The target was L-dopachrome isomerase from Mesangiospermae.

Target sequence: MPTLNLFTNLPVDTVVASDILRDATKAVAKIIGKPESYVMILLNGGVPIAFAGTEEPAAYGELISIGGLGPSVNGKLSSTIAEILQTKLYIDSSRFYIKFYDVQRSFFGFNGSTF

Starting nanobody, numbered sequentially along the chain: QVQLQESGGGLVQAGGSLRLSCAASGTLFRIVGAGWYRQAPGKERELVAGITSGGKTFYADSVKGRFTISRDNAKNTVYLQMNSLKPEDTAVYYCAVIVLILDSSRTYFYYWGQGTQVTVSS

Here is the predicted structure of the unmutated complex.
Amino acid sequence: MPTLNLFTNLPVDTVVASDILRDATKAVAKIIGKPESYVMILLNGGVPIAFAGTEEPAAYGELISIGGLGPSVNGKLSSTIAEILQTKLYIDSSRFYIKFYDVQRSFFGFNGSTF
Amino acid sequence: QVQLQESGGGLVQAGGSLRLSCAASGTLFRIVGAGWYRQAPGKERELVAGITSGGKTFYADSVKGRFTISRDNAKNTVYLQMNSLKPEDTAVYYCAVIVLILDSSRTYFYYWGQGTQVTVSS
């Protein structure tokens, strides 16, 4: 159920995408403390982005989880996801925003029902 | 179209130094980010060092203090200075760059080099 939705104005070819998806899955599962089998990562490349008045390389993320979030966990998620984007796409961490959403089980659907 | 030419690899004794170069050539482009990666036999390719669009450098923990990435924008060349080399640094080294094509589309492209062998003997 942890869901990370990533957007960037940079291209993400199949090889780079697979690397990002794999690394992000492992990191999110480990940091939140949930099975990889419930982690979903979405990666959207080539999305027009302006930040601070420029269209230089940038990214945005949303992370949704049923619990397991908090100041310490969120800080580690922010830094670790920023590091993945830096190492794979060379995006400055100063041009990356991520927002965290803690949601209730009944507000998250799966397998034809809710959690 | 952009082509990458890697050079500077070779055989060196432990404690020695090498300087890798990655020269990009083509028409009307700008490098917006670059990195060096390495792959030893039977292992996954790993980041060694990178430089972001804003010029920030970053390094794998295993090479911090020994390796330095830099670029020369006038020559469209990215460098990796490797000092205090160890046998575990033995690998094929690859450069990778993201470029912005400076035409009306202003499209970004990701390019990989072909690799250069670095062998560090004990």
């Amino acid at each position: 159920m942890p869901t990370l939705n990533l957007f960037t104005n940079l291209p993400v070819d199949t090889v780079v995408a697979s690397d990002i998806l794999r690394d992000a899955t492992k990191a999110v599962a480990k940091i939140i403390g949930k099975p990889e089998s419930y982690v979903m990562i979405l990666l959207n490349g080539g999305v027009p982005i302006a930040f601070a008045g420029t269209e230089e390389p940038a990214a945005y993320g949303e992370l949704i989880s049923i619990g397991g979030l908090g100041p310490s966990v969120n800080g580690k998620l922010s830094s670790t996801i920023a590091e993945i984007l830096q190492t794979k796409l060379y995006i400055d961490s100063s041009r990356f925003y991520i927002k965290f959403y803690d949601v209730q089980r009944s507000f998250f659907g799966f397998n034809g029902s809710t959690f | 179209q952009v082509q990458l030419q890697e050079s500077g690899g070779g055989l060196v004794q432990a404690g020695g130094s090498l300087r890798l170069s990655c020269a990009a050539s083509g028409t009307l482009f700008r490098i917006v980010g670059a990195g060096w990666y390495r792959q030893a036999p039977g292992k996954e390719r790993e980041l060694v060092a990178g430089i972001t669009s804003g010029g920030k450098t970053f390094y794998a923990d295993s090479v911090k203090g020994r390796f330095t990435i830099s670029r020369d924008n006038a020559k469209n060349t990215v460098y990796l200075q490797m000092n205090s080399l160890k046998p575990e640094d033995t690998a094929v080294y690859y450069c990778a760059v993201i470029v912005l094509i400076l035409d009306s589309s202003r499209t970004y492209f990701y390019y990989w080099g072909q690799g250069t062998q670095v062998t560090v003997s004990s």

All structures and binding outcomes described here were computed rather than measured.

## Design 1

The binder was modified through G33W, T52N and Y108W, and its predicted affinity fell sharply below that of the template (the best design so far, here the starting nanobody). No reliable complex was obtained. In the template, CDR1 Gly33 grazed target Tyr90, and CDR2 Thr52 lay against target Gln86, Tyr90 and Asp92, hydrogen-bonding to the last. CDR3 Tyr108 covered target Leu10 and Pro11 and bonded to the Glu55 backbone. Tryptophan may have crowded position 33, but any of the mutations could have contributed.

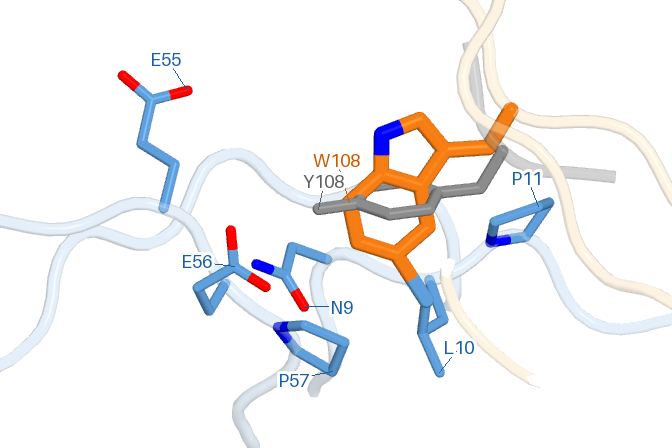
Y108W is shown with target Leu10, Pro11, Glu55 and Pro57, with the old side chain in gray, the new one in orange and target residues in blue. The close-ups each come from a single predicted structure, whose polar contacts are dashed; some don't hold up in repeat predictions, and the text doesn't count them.

## Design 2

Compared with the template, the binder carrying G33W and F58L showed a large loss of predicted affinity. Again, no dependable binding mode emerged. Leucine removed the CDR2 ring that had rested against target Gln86, Thr87 and Tyr90, although the recurrence of G33W also pointed to limited room at binder position 33.

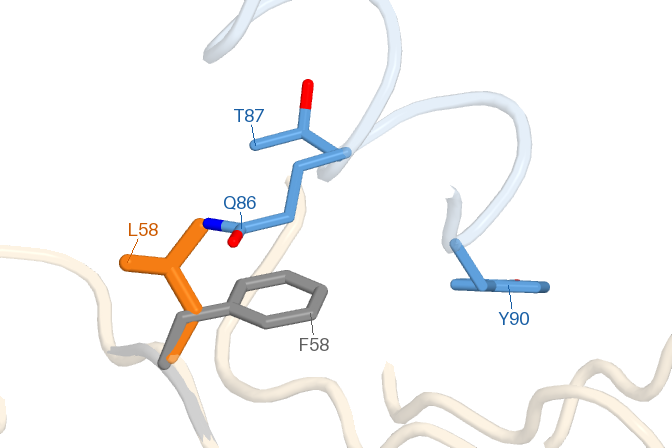
F58L is shown with target Gln86, Thr87 and Tyr90, the variant laid onto the earlier design's pose.

## Design 3

With G33N and Y108Q, the design was predicted to come out far behind the template. It could not be placed on the target with confidence. Glutamine gave up the aromatic surface facing target Leu10 and Pro11. All the replacements of binder Gly33 had fared badly, suggesting a need for glycine near target Tyr90, though none was made alone.

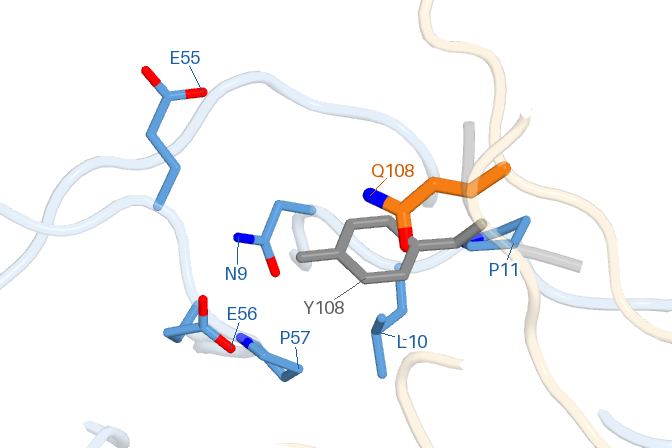
Y108Q is shown with target Leu10, Pro11, Glu55 and Pro57.

## Design 4

For the G54N and A96R variant, predicted affinity rose greatly relative to the template. At the base of CDR3, Ala96 had scarcely reached target Tyr90, whereas arginine lay against it and hydrogen-bonded to both Tyr90 and the target Lys88 backbone. Its long chain and hydrogen-bond donors plausibly suited this mix of ring surface and oxygen acceptors.

In CDR2, Asn54 replaced glycine's backbone bond to target Asp92 with close contact there and a hydrogen bond to Ser94. Binder Ile98 lost contact with target Leu89. Both mutations were carried forward, their separate contributions unresolved.

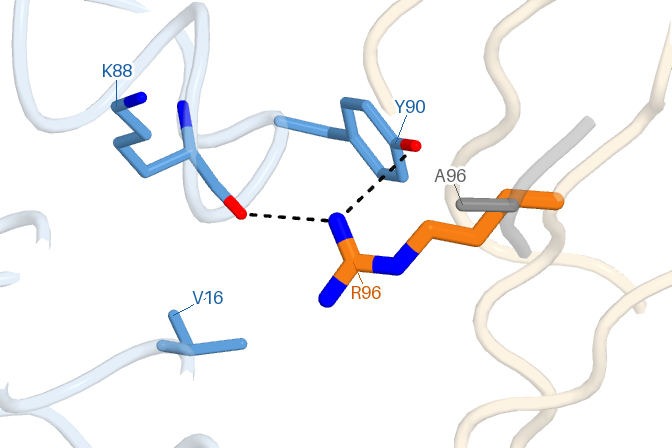
A96R is shown with target Val16, Lys88 and Tyr90.

## Design 5

As a result of N54E and R96V, much predicted affinity was lost. Binder Val96 still touched target Tyr90 but could not supply arginine's hydrogen bonds, and framework Tyr37 exchanged its bond to Tyr90 for one to the target Thr87 backbone. Binder Glu54 met target Asp92 and Arg95 without bonding to Ser94. Both the weakened network around Tyr90 and an acid placed beside Asp92 were plausible costs.

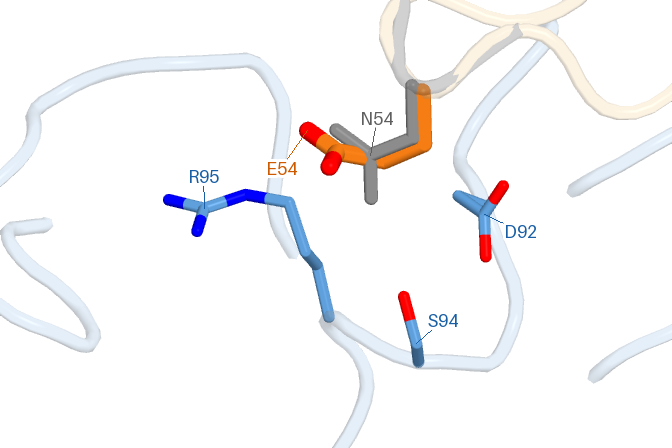
N54E is shown with target Asp92, Ser94 and Arg95.

## Design 6

The mutations S53I, F58W and Y110I were introduced, and modelled affinity fell steeply. In CDR2, Ile53 lost serine's contact with target Pro57, and Trp58 retained Thr87 but not Gln86 or Tyr90. In CDR3, Ile110 touched target Pro11, Val12 and Asp13 but lacked tyrosine's bond to the Pro11 backbone. Binder Tyr37 also disengaged from target Tyr90, and binder Thr52 lost its bond to Asp92. A new salt bridge from binder Arg96 to target Asp13 apparently did not compensate.

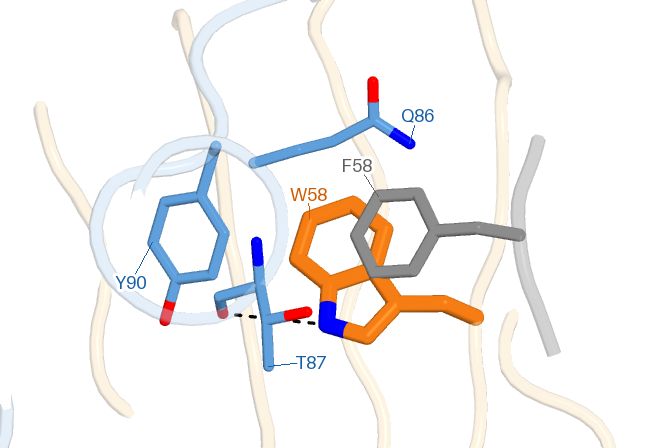
F58W is shown with target Gln86, Thr87 and Tyr90.

## Design 7

Relative to the template, the binder carrying N54L and F58Y showed a loss of predicted affinity. Binder Leu54 lay against target Asp92 and Arg95 but could not hydrogen-bond to Ser94. Binder Tyr58 kept target Gln86 and Thr87 and added a bond to the Gln86 backbone, while losing Tyr90. That extra bond was evidently insufficient, and the cost could not be assigned to either mutation.

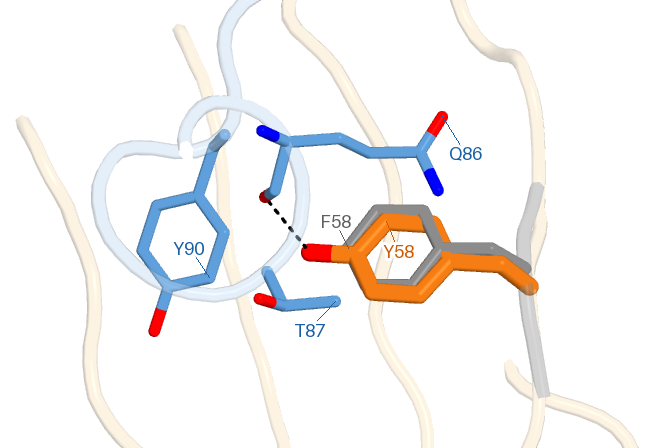
F58Y is shown with target Gln86, Thr87 and Tyr90.

## Design 8

The design with L28D and Y110F was predicted to finish ahead of the template. Without its hydroxyl, binder residue 110 gave up the bond to the target Pro11 backbone, but the ring now nestled among Pro11, Leu89 and Tyr90. A wholly nonpolar ring probably suited this hydrophobic patch better. CDR1 residue 28 made no persistent target contact as either leucine or aspartate, although an indirect effect remained possible. Both mutations entered the template.

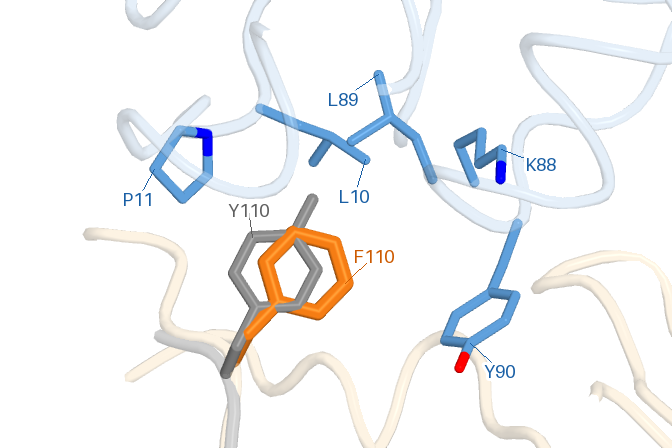
Y110F is shown with target Pro11, Leu89 and Tyr90.

## Design 9

For the variant combining F29L, I98V and F109N, computed affinity rose. In CDR3, the shorter Val98 only brushed target Leu10, Leu89 and Tyr90, where isoleucine had pressed against Leu10 and Tyr90. Binder Phe110 gained contact with Leu10, perhaps using the freed space, while binder Phe58 lost Tyr90. CDR1 residue 29 remained without stable target contact, and CDR3 residue 109 still only skimmed target Pro11. These contacts did not clearly explain the gain. All three mutations were retained.

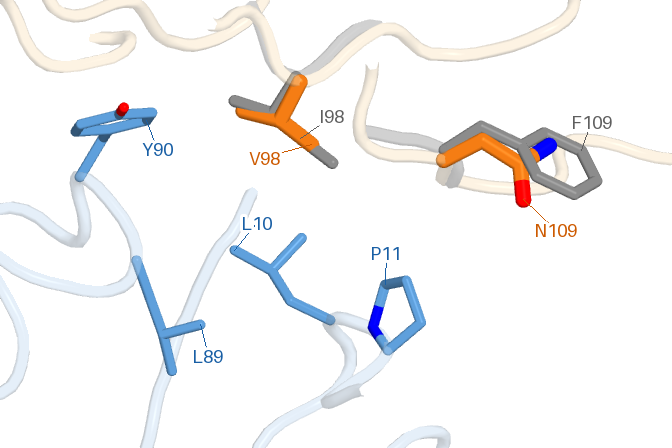
I98V and F109N are shown with target Leu10, Pro11, Leu89 and Tyr90.

## Design 10

As a result of R30Y and N54I, predicted affinity was neither appreciably gained nor lost. CDR1 Tyr30 made no lasting contact in place of arginine's salt bridge to target Glu56. Binder Ile54 stayed against target Asp92 without the bond to Ser94. Neither polar interaction therefore seemed essential, although opposing effects could have cancelled. The template was unchanged.

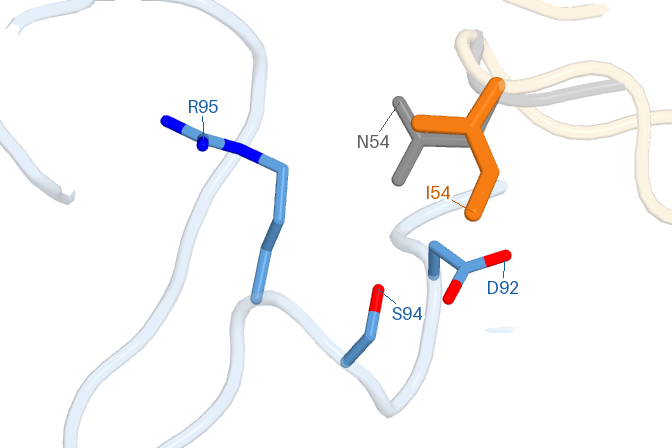
N54I is shown with target Asp92, Ser94 and Arg95.

## Design 11

The binder was altered through T52A, N109W and F110K, and its predicted affinity dropped markedly. No trustworthy complex was modelled. Alanine removed the hydroxyl with which binder Thr52 had bonded to target Asp92, and tryptophan added bulk near target Pro11. Lysine put a charge where binder Phe110 had covered target Leu10, Pro11, Leu89 and Tyr90, a likely mismatch that was not tested separately.

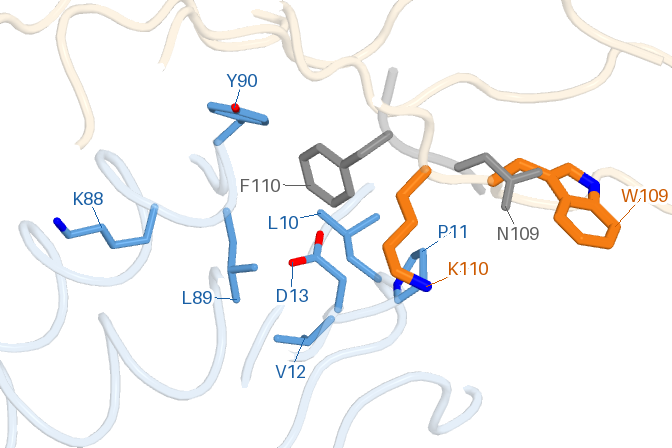
F110K and N109W are shown with target Leu10, Pro11, Leu89 and Tyr90.

## Design 12

In comparison to the template, the binder carrying A34D and N54F lost predicted affinity. Binder Phe54 spread over target Glu56, Asp92 and Arg95 but lacked the bond to Ser94. CDR1 residue 34 stayed at the margin of target Tyr90. Since several contacts were gained elsewhere, the interface offered no clear explanation. Aspartate may have been unfavorable at a position that usually faces the nanobody core.

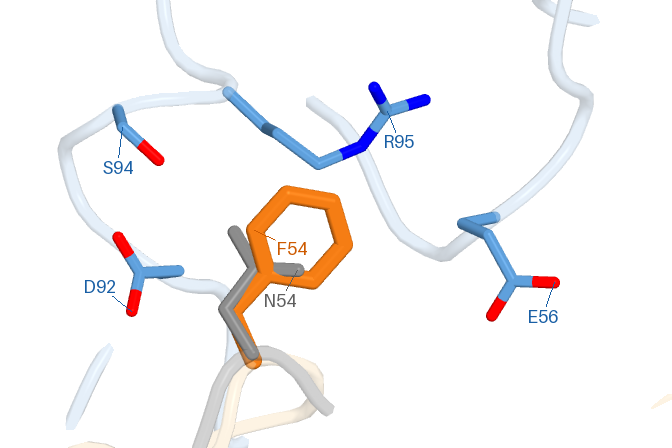
N54F is shown with target Glu56, Asp92, Ser94 and Arg95.

## Design 13

With R30Y and A34L, the design was predicted to trail the template by a wide margin. The salt bridge to target Glu56 disappeared, binder Leu34 hardly touched target Tyr90, and binder Val32 lost target Pro57. Because R30Y had been tolerated in design 10, A34L was the likelier cause, possibly because its bulk displaced CDR1.

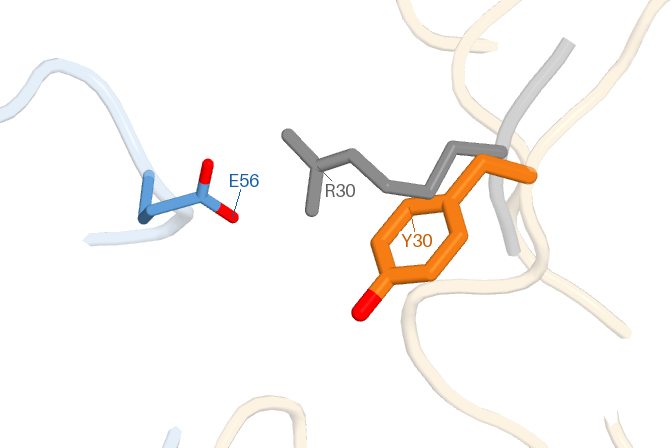
R30Y is shown with target Glu56.

## Design 14

For the R30K and G35L variant, modelled affinity fell far below the template's. Binder Lys30 kept the positive charge but not the bridge to target Glu56. CDR1 Leu35 pressed against target Tyr90, which glycine had only grazed, and the binder shifted. Binder Tyr37 switched its bond from Tyr90 to target Asp19, and binder Thr52 left target Asp92. The added side chain probably intruded on space that Tyr90 needed.

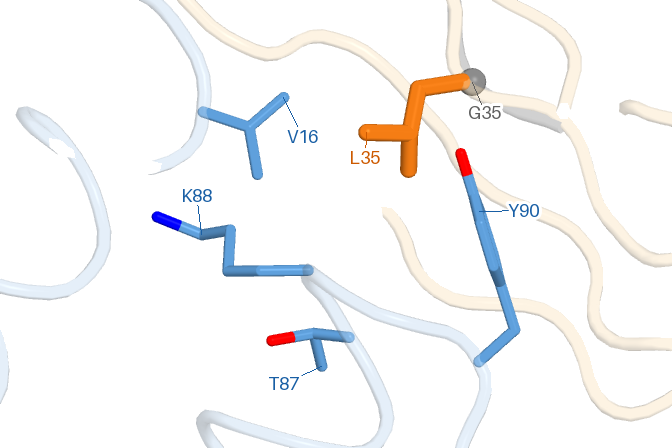
G35L is shown with target Thr87, Lys88 and Tyr90, the old binder laid onto the new pose.

## Design 15

R96A and F110R resulted in a large loss of predicted affinity. Binder Ala96 could make neither of arginine's bonds to target Lys88 and Tyr90. Binder Arg110 took over the Lys88 backbone bond and formed a salt bridge with target Asp13, but abandoned the patch of Leu10, Pro11, Leu89 and Tyr90. The new polar contacts apparently could not replace arginine at 96 and the ring at 110 together.

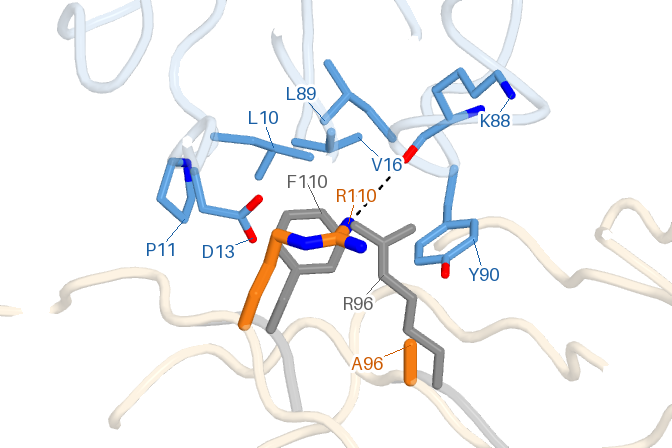
F110R and R96A are shown with target Leu10, Pro11, Asp13, Lys88 and Tyr90.

## Design 16

The binder was modified through N54A and F58R, and its computed affinity fell. Binder Ala54 lost the bond to target Ser94 and kept only marginal contact with Asp92. Binder Arg58 left target Gln86 and Thr87 for a salt bridge with Glu83, and binder Lys56 lost its bond to Gln86. An exposed ion pair may have been worth less than the close contacts surrendered at both sites.

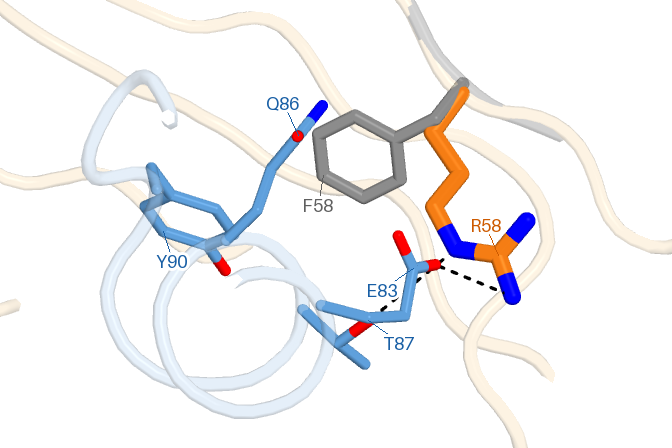
F58R is shown with target Glu83, Gln86 and Thr87.

## Design 17

Against the template, the binder carrying R30E, G35H and T52A showed a severe loss of predicted affinity. Binder Glu30 lost the bridge to target Glu56, and binder Ala52 kept target Tyr90 but released Asp92. Binder His35 contacted target Lys88 and hydrogen-bonded to Tyr90 and the Thr87 backbone. However, the binder moved, and its Tyr37 lost the bond to Tyr90. The parallel with G35L suggested that a bulky residue at 35 forced a poorer arrangement despite its own contacts.

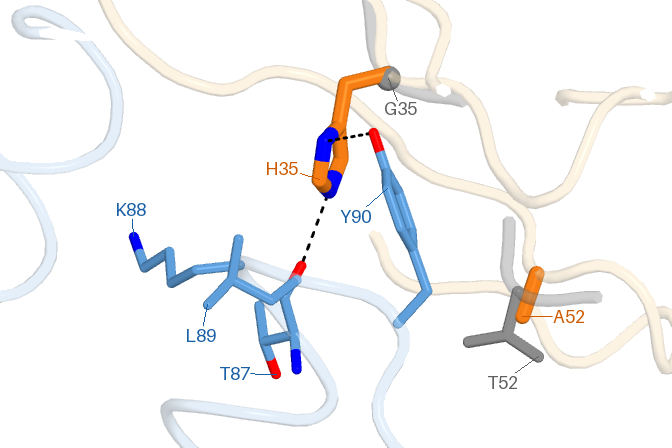
G35H and T52A are shown with target Thr87, Lys88 and Tyr90, the old binder laid onto the new pose.

## Design 18

The design with Y108T and F110I was predicted to come out far behind the template. Binder Thr108 retained target Leu10 but lost Pro11, Pro57 and the Glu55 backbone bond. Binder Ile110 retained target Pro11 but lost Leu10, Leu89 and Tyr90. Other binder residues closed in on Tyr90, yet these smaller, branched side chains seemed unable to cover the surface that the rings had spanned.

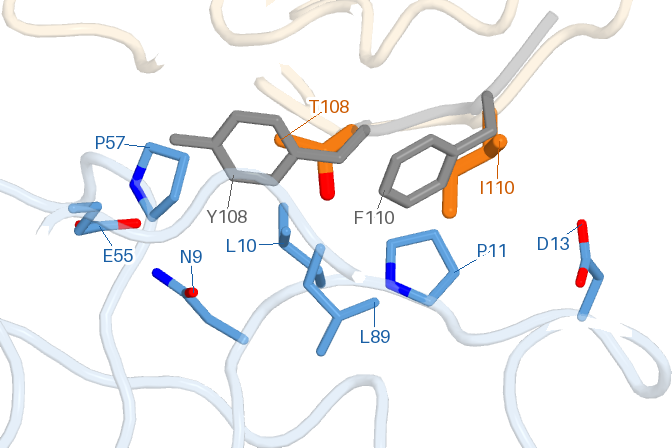
Y108T and F110I are shown with target Leu10, Pro11, Glu55, Pro57 and Leu89.

## Final design and target preferences

Design 9 was the best overall, with a confidently modelled interface and predicted affinity far above that of the starting nanobody. It carried L28D, F29L, G54N, A96R, I98V, F109N and Y110F.

Final sequence: QVQLQESGGGLVQAGGSLRLSCAASGTDLRIVGAGWYRQAPGKERELVAGITSNGKTFYADSVKGRFTISRDNAKNTVYLQMNSLKPEDTAVYYCRVVVLILDSSRTYNFYWGQGTQVTVSS

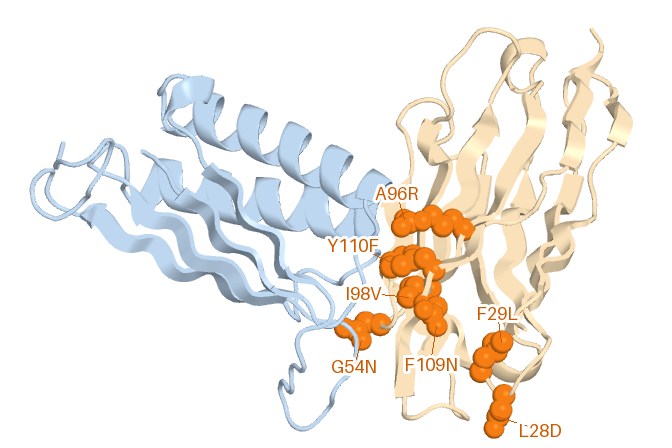
The whole final complex is shown with the target in pale blue, the binder in pale orange and the side chains that differ from the start as orange spheres.

The predictions favored a binder organized around target Tyr90, with Tyr37 and Arg96 hydrogen-bonding to it and Arg96 also reaching the target Lys88 backbone. They favored aromatic rings in CDR3: Phe110 against target Leu10, Pro11, Leu89 and Tyr90, and Tyr108 against Leu10, Pro11 and Pro57, with a bond to the Glu55 backbone. In CDR2, they favored the hydroxyl of Thr52 at target Asp92, a small Ser53 by Pro57, and Phe58 against Gln86 and Thr87. Binder Asn54 suited target Asp92 and Ser94, although isoleucine was tolerated alongside the loss of the Arg30 salt bridge.

Because mutations were always combined, these preferences remained inferences. The predictions argued against enlarging binder Gly33, Ala34 or Gly35, shortening Arg96, or replacing the rings at 58, 108 and 110 with nonaromatic side chains. In particular, they disfavored trading close aromatic contact for salt bridges to target Asp13 or Glu83.